# Fitting a helical minibinder to a DUF6285 domain

A protein surface that mixes nonpolar and charged side chains poses two problems at once. A binder must shield the nonpolar patches from water while offering partners to the charges it approaches. Here that surface is a largely helical site on a DUF6285 domain-containing protein from Dactylosporangium, and the binder is a 91-residue minibinder.

Target sequence: MTGETRPAHAAVPGPDDLLTAVVETLRDEILPQAGGRSRYLLKACVAALETVRRDLVAGPERAEVEAAVFAALEVQDEQALVSQIRAGLTPERFARVVAELDRRTDVELRVLGRG

Starting binder: GLKKAIKELKEEAEDFEEEAFEIFVEEVSDDDDDDEEEWRELFELIQDNPIMQALYQVAQKPVLLEFQKKARRKLLEAYLEEEEEEEEEEE

Modelled complex:
């Protein structure tokens, strides 16, 4: 029984795990003892930390979706897409651009807890 | 047409601040503590608190993103409507 070996996926708390522990401590142990203005400020702090945690966890998916959107629209980056829009779009391409931009927007809404 | 759709979208944008505040309250409140007037009073008293400012800025994002989706759809529909009218007139 040696404690020195830890599986890589379980051994080191990540930023998500640390944020979760801080949030749970603030919400479950500290917030119930707070009153007045301090209680409201603590609720705001908890909400801010949850926002940070969701944004951190979402990074890989956000990057993957953005790359897929640009690939589907056959552009290299945002600037190229903007140039095509300014030059004018056929109705069919306009509809595709709308659909792909909505797909990207939906990821951001989910990160913010609204989607 | 497109000019009408743009005008309507600009009018809808006038409610952004109140919608953002409602989202802010939803994000910070418990069900039992959902007292919007106390949050509004606190927000006004400590507007320069960095957490309160950051959360309000974050709450503005869903409002903007939902508006962007609506705007894209409305402009597309208006564009397609104008294309149909032009094709019919050319015959």

All structures and effects on binding described here come from a prediction model, not from laboratory tests. Every substitution is in the binder. Each mutant is made from, and compared with, the current lead, which at first is the starting design.

## 1. I23F and K61R

With I23F and K61R, predicted affinity is roughly maintained, and the starting design remains the current lead. The binder's F23 lies against the target's R114, as isoleucine did, and its R61 takes over lysine's contact with the target's L112. Each substitution preserves the character of the side chain, nonpolar or basic, which plausibly explains the tie.

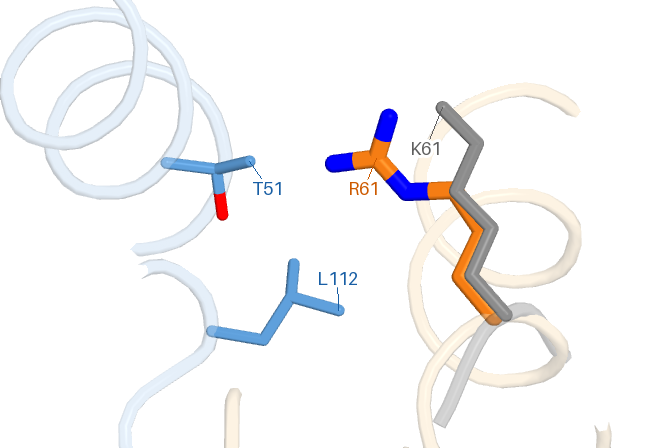
K61R near the target's T51 and L112, with the old side chain in gray, the new one in orange and target residues in blue. Throughout, dashed lines are the polar contacts of just the one model drawn; the text follows the consensus of the predictions, so the two can differ.

## 2. D30A, I51Q, K61R and R72E

Against the current lead, D30A, I51Q, K61R and R72E likely lose on binding by a wide margin and are dropped. The model cannot place this mutant reliably, so only the old contacts offer clues. The binder's D30 paired with the target's K43, I51 covered the target's A44 and C45, and R72 formed a salt bridge with the target's D102. Removing a charge, making a nonpolar contact polar and reversing a charge could each contribute.

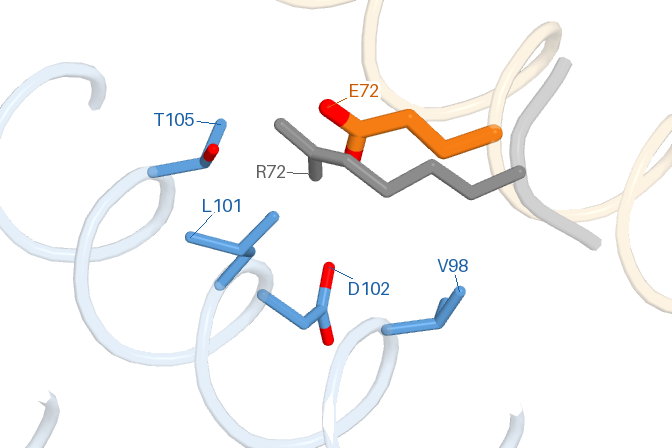
R72E with the target's V98, L101, D102 and T105.

## 3. W39E and K61R

For W39E with K61R, the model expects binding to rise, and this mutant becomes the current lead. The binder's W39 rested on the target's Y40 and K43, whereas E39 has no lasting partner; R61 still meets the target's L112.

In the nearby binder loop, S29 gains a backbone hydrogen bond to the target's K43, and D30 a salt bridge to the target's R39. Some contacts disappear, including the salt bridge from the binder's E27 to the target's R54. Removing the bulky ring may let the loop settle closer, though neither substitution is tested alone.

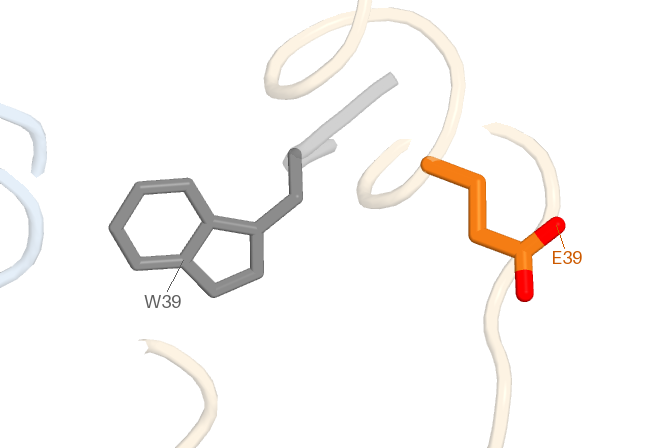
W39E, with the old binder laid onto the new pose and no target residue close enough to draw.

## 4. E41D and E83H

The prediction for E41D with E83H is that binding deteriorates, so neither is kept. The binder's E41 lay against the target's Y40, and aspartate, one methylene shorter, no longer holds that contact. H83 touches the target's P91 as glutamate did. Lost reach is a possible cause, but the histidine cannot be excluded.

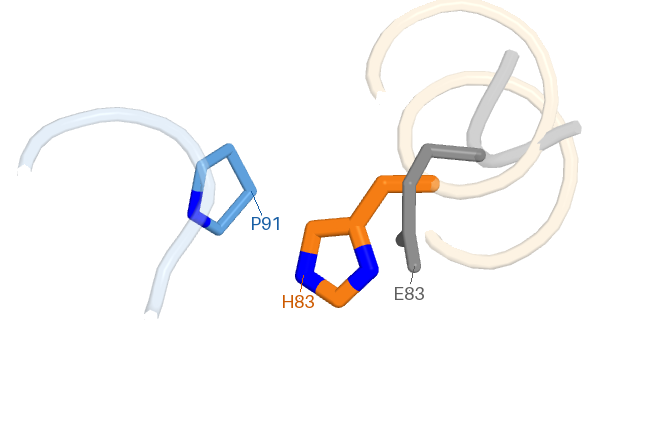
E83H beside the target's P91.

## 5. E27L and N49E

Consider E27L with N49E, which tends to improve modelled binding and gives the new current lead. The binder's E27 only grazed the target's K43 and A47, while leucine settles on A47. The binder's E49 keeps asparagine's contact with the target's L41 and adds packing and a salt bridge with the target's R37. Both substitutions suit their neighbors chemically, and their contributions cannot be separated.

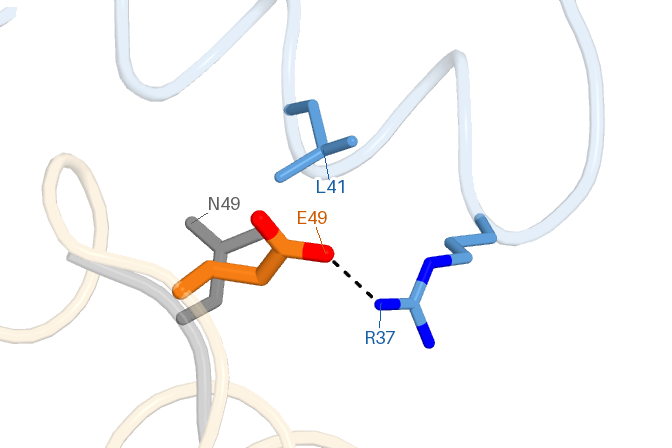
N49E with the target's R37 and L41.

## 6. L27A, L55V, R72L and L80F

The computed effect of L27A, L55V, R72L and L80F is strongly unfavorable for binding, and the current lead stands. The binder adopts a different pose. Its R72 had engaged the target's V98, L101, D102 and T105, but L72 lies on the target's C45, A48 and L49. V55 also moves to the target's L49, A27 merely skims the target's R37, and F80 loses the target's P91. Losing arginine's polar contacts may help unseat the helix, although the cause is not isolated.

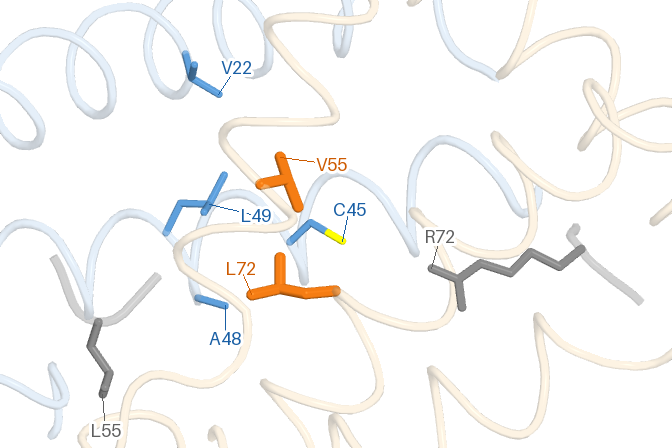
R72L and L55V, with the old binder laid onto the new pose, near the target's V22, C45, A48 and L49.

## 7. S29D, R61K, P62R and Y79F

With S29D, R61K, P62R and Y79F, predicted affinity is about unchanged, and none is carried forward. The binder's D29 exchanges a backbone hydrogen bond for a salt bridge with the target's K43. K61 and R62 both touch the target's L112, but R62 brings a positive charge close to the target's R114. F79 keeps the ring contacts with the target's P91 and F94 while losing the hydrogen bond to the backbone of L89. Gains and losses may cancel, or all may be small.

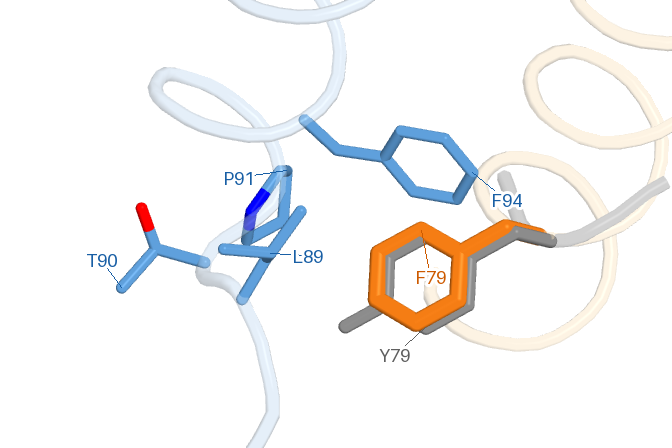
Y79F with the target's L89, T90, P91 and F94.

## 8. I23F and V58N

I23F with V58N likely ties the current lead on binding and does not replace it. The binder's F23 again rests on the target's R114, whose salt bridge passes from the binder's E26 to its E66. N58, like valine, only brushes the target's T51 and L112. So loose a contact probably makes a polar group easy to accommodate.

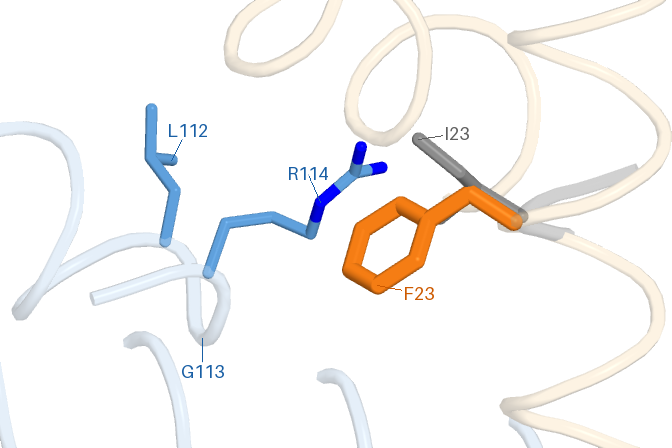
I23F near the target's L112, G113 and R114.

## 9. L55F and K69Y

For L55F with K69Y, the model expects binding to fall sharply, and both are discarded. The binder's F55 touches the target's A44 and A47, as leucine did. Y69 adds contact with the target's L109, but trades lysine's salt bridge to the target's D106 for hydrogen bonds. The binder's V28 and M52 both leave the target's A44, suggesting that the larger ring crowds this patch. The lost charge pair may matter as well.

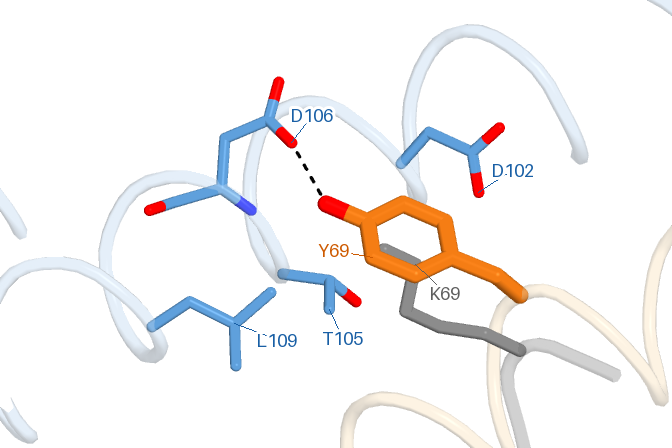
K69Y with the target's D102, T105, D106 and L109.

## 10. E49L and Q68A

The forecast for E49L with Q68A is that binding deteriorates greatly, leaving the current lead in place. The binder's L49 still lies on the target's R37 and L41 but cannot form a salt bridge. A68 gives up glutamine's faint contact with the target's T105, and the binder's E41 leaves the target's Y40. The missing charge pair is a plausible cause, though it may not account for the whole drop.

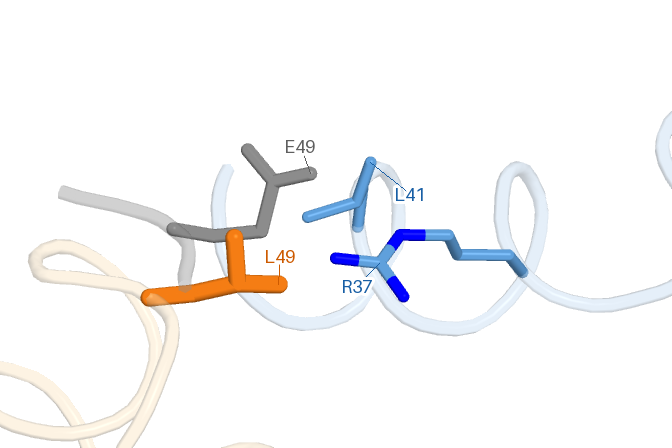
E49L with the target's R37 and L41.

## 11. M52P and L65Y

Consider M52P with L65Y, which tends to worsen modelled binding and is set aside. The binder's P52 retains the target's L41 and A44 but loses methionine's contact with Y40. Y65 keeps leucine's partners on the target, T105, E108 and L109, and adds L112. New salt bridges appear elsewhere, while the binder's S29 loses its hydrogen bond to the target's K43. Proline lacks a backbone NH and may disturb helix 3, though tyrosine's bulk could also be responsible.

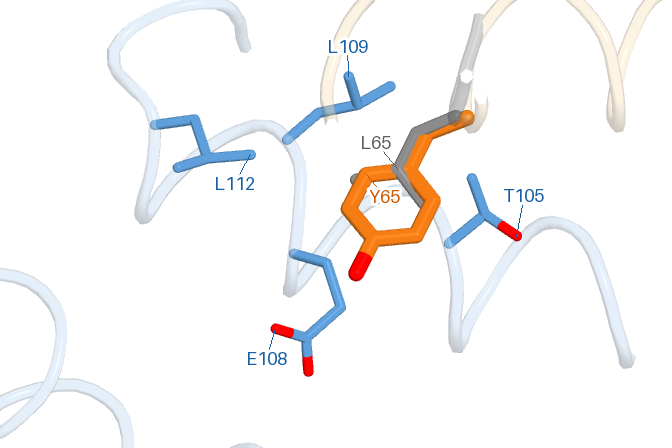
L65Y with the target's T105, E108, L109 and L112.

## 12. L55V and V58N

The computed effect of L55V with V58N is neutral for binding, so the current lead stays. The shorter binder residue V55 holds the target's A44 but loses A47, and the binder's M52 slips off A44. N58 remains at the fringe of the target's T51 and L112. A smaller aliphatic side chain appears adequate at position 55.

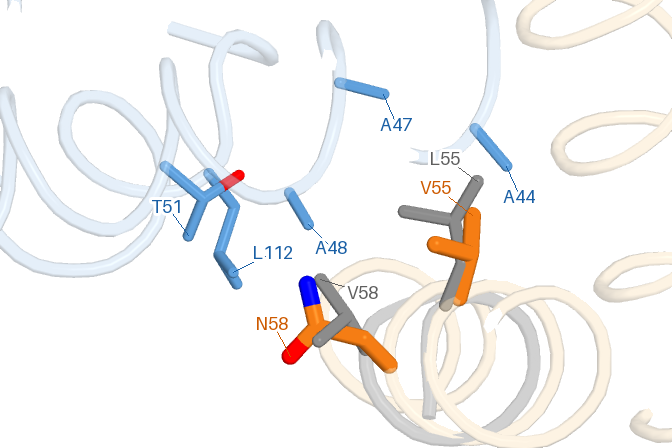
L55V and V58N with the target's A44, A47, A48, T51 and L112.

## 13. I51L, M52F, L76Y and Y79F

With I51L, M52F, L76Y and Y79F, predicted affinity worsens, and all four are dropped. The binder's L51 and F52 keep their predecessors' partners around the target's A44. Y76 gains a hydrogen bond to the backbone of the target's P91 but loses the target's V98, and F79 again forgoes the hydrogen bond to the target's L89. Several binder contacts with the target's R37, Y40 and L41 also lapse. The bulkier rings may fit poorly, but no single substitution can be blamed.

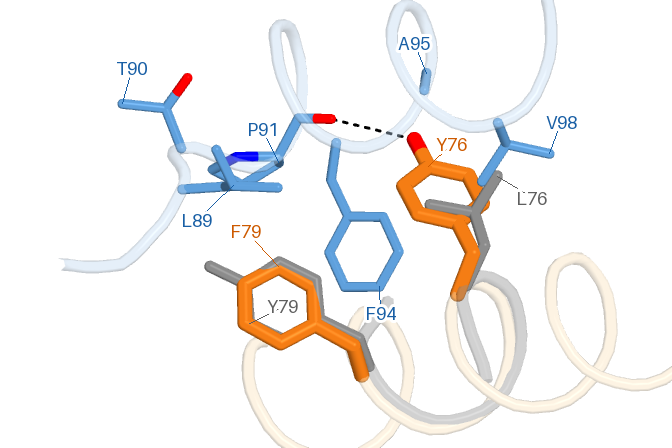
L76Y and Y79F with the target's L89, T90, P91, F94, A95 and V98.

## 14. D30H and E49R

Against the current lead, D30H with E49R likely loses on binding and is not retained. The binder's H30 still touches the target's R39 but lacks aspartate's salt bridges to R39 and K43. R49 stays on the target's L41 while setting a positive charge beside the target's R37. Both substitutions withdraw an acid from a basic patch, which offers a reasonable explanation.

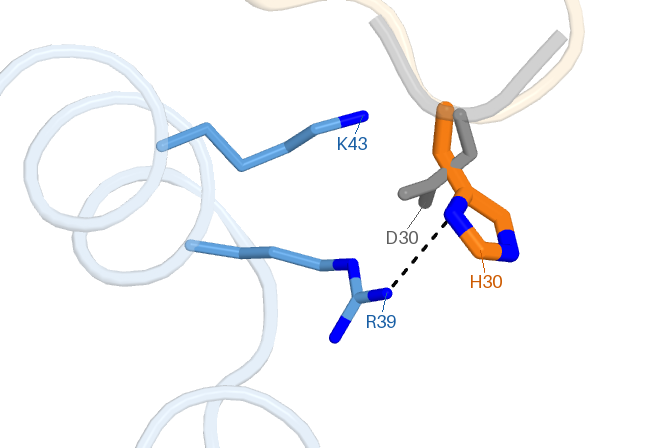
D30H with the target's R39 and K43.

## 15. Q68L and L76Q

For Q68L with L76Q, the model expects binding to fall steeply, and the current lead is unchanged. The binder's L68 loses the marginal contact with the target's T105. Q76 stays on the target's F94 and A95 but leaves V98, and the binder's L80 comes away from the target's P91. A polar amide probably suits this nonpolar patch poorly. However, mutant 10 also replaces Q68 and fares much worse, so that glutamine may matter in ways its contacts do not reveal.

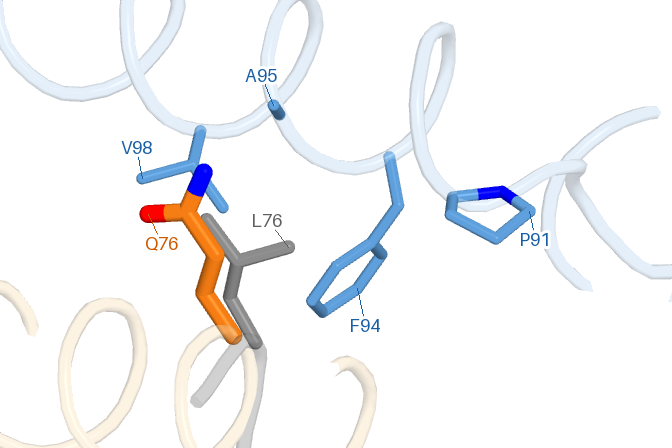
L76Q with the target's P91, F94, A95 and V98.

## 16. E18K, V58N, P62A and E83V

The prediction for E18K, V58N, P62A and E83V is that binding improves, making this mutant the current lead. The binder's position 18 has no lasting target contact before or after. N58 now rests on the target's L112, A62 keeps proline's contacts with the target's L112 and R114, and V83 replaces glutamate on the target's P91. The binder's E66 gains a salt bridge to the target's R114. Alanine may regularize helix 3, and valine may better match the nonpolar proline ring, but neither effect is isolated.

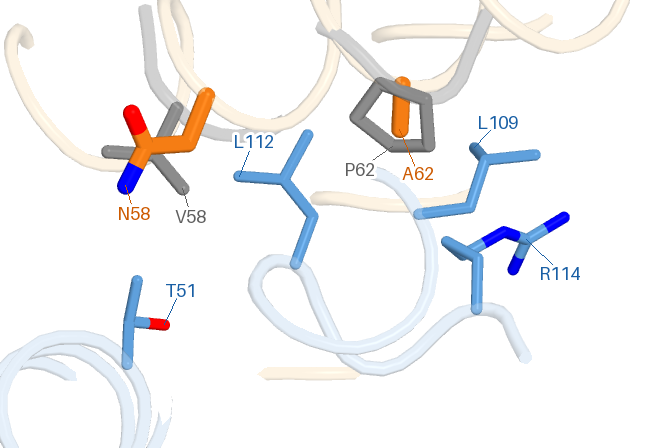
P62A and V58N with the target's T51, L109, L112 and R114.

## 17. I23F and L55V

Consider I23F with L55V, which tends to leave modelled binding alone and is not adopted. The binder's F23 keeps the contact with the target's R114. Where L55 spanned the target's A44, A47 and A48, valine reaches only A44, and the binder's M52 leaves that residue. The thinner packing seems to cost little, as in mutant 12.

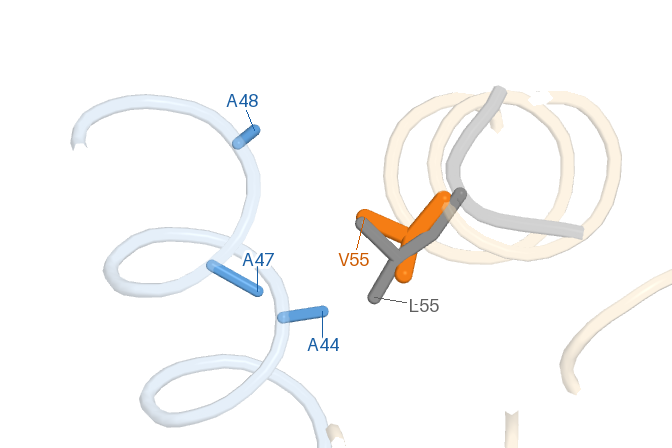
L55V with the target's A44, A47 and A48.

## 18. M52V and L55V

The computed effect of M52V with L55V is about neutral for binding, and the current lead is retained. The binder's V52 loses the target's Y40 and only grazes L41 and A44. V55 keeps the target's A44 and A47 but not A48. Shortening both side chains appears tolerable, so lost contact with Y40 is unlikely by itself to explain mutant 11.

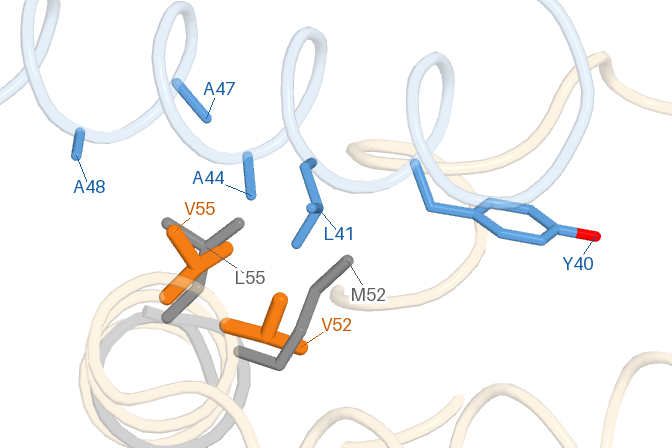
L55V and M52V with the target's Y40, L41, A44, A47 and A48.

## What the target asks of a binder

The best design overall is mutant 16, which carries E18K, E27L, W39E, N49E, V58N, K61R, P62A and E83V. Its interface is modelled with confidence, and its predicted binding is far better than that of the starting design.

Final binder: GLKKAIKELKEEAEDFEKEAFEIFVELVSDDDDDDEEEERELFELIQDEPIMQALYQNAQRAVLLEFQKKARRKLLEAYLEEVEEEEEEEE

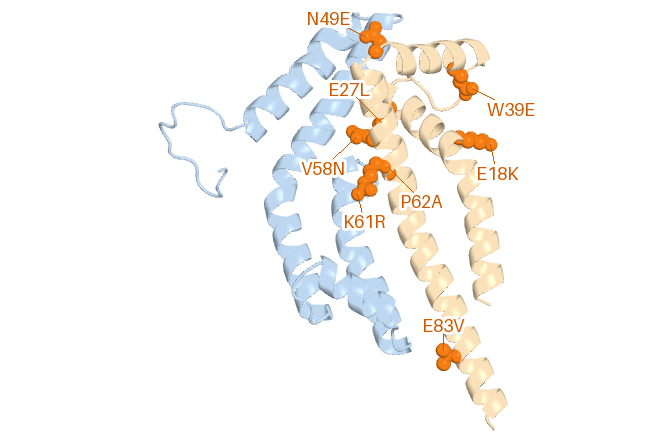
The final complex, with the target in pale blue, the binder in pale orange and side chains that differ from the start as orange spheres.

The predictions favor matching charges region by region. Acids at binder positions 30 and 49 meet the target's R39, K43 and R37, and the binder's E66 pairs with the target's R114. The binder's basic K69, R72 and R73 answer the target's D102 and D106.

They also favor moderately sized nonpolar side chains along binder helix 3. The binder's I51, M52 and L55 cover the patch around the target's A44, with valine tolerated at 52 and 55. The binder's L65 lies on the target's T105, E108 and L109, while its L76, Y79, L80 and V83 cover the patch formed by the target's P91, F94, A95 and V98. The binder's E38, E41, L42 and L45 surround the target's Y40. Binder positions 23, 58 and 61 appear permissive, and tryptophan at 39 is dispensable.

The predictions argue against removing or reversing the paired charges at binder positions 30, 49, 69 and 72, placing aromatic rings at 52, 55, 65 or 76, putting proline at 52 or glutamine at 51 or 76, and replacing Q68. Because these substitutions are all tested in combination, the warnings are inferences about each position.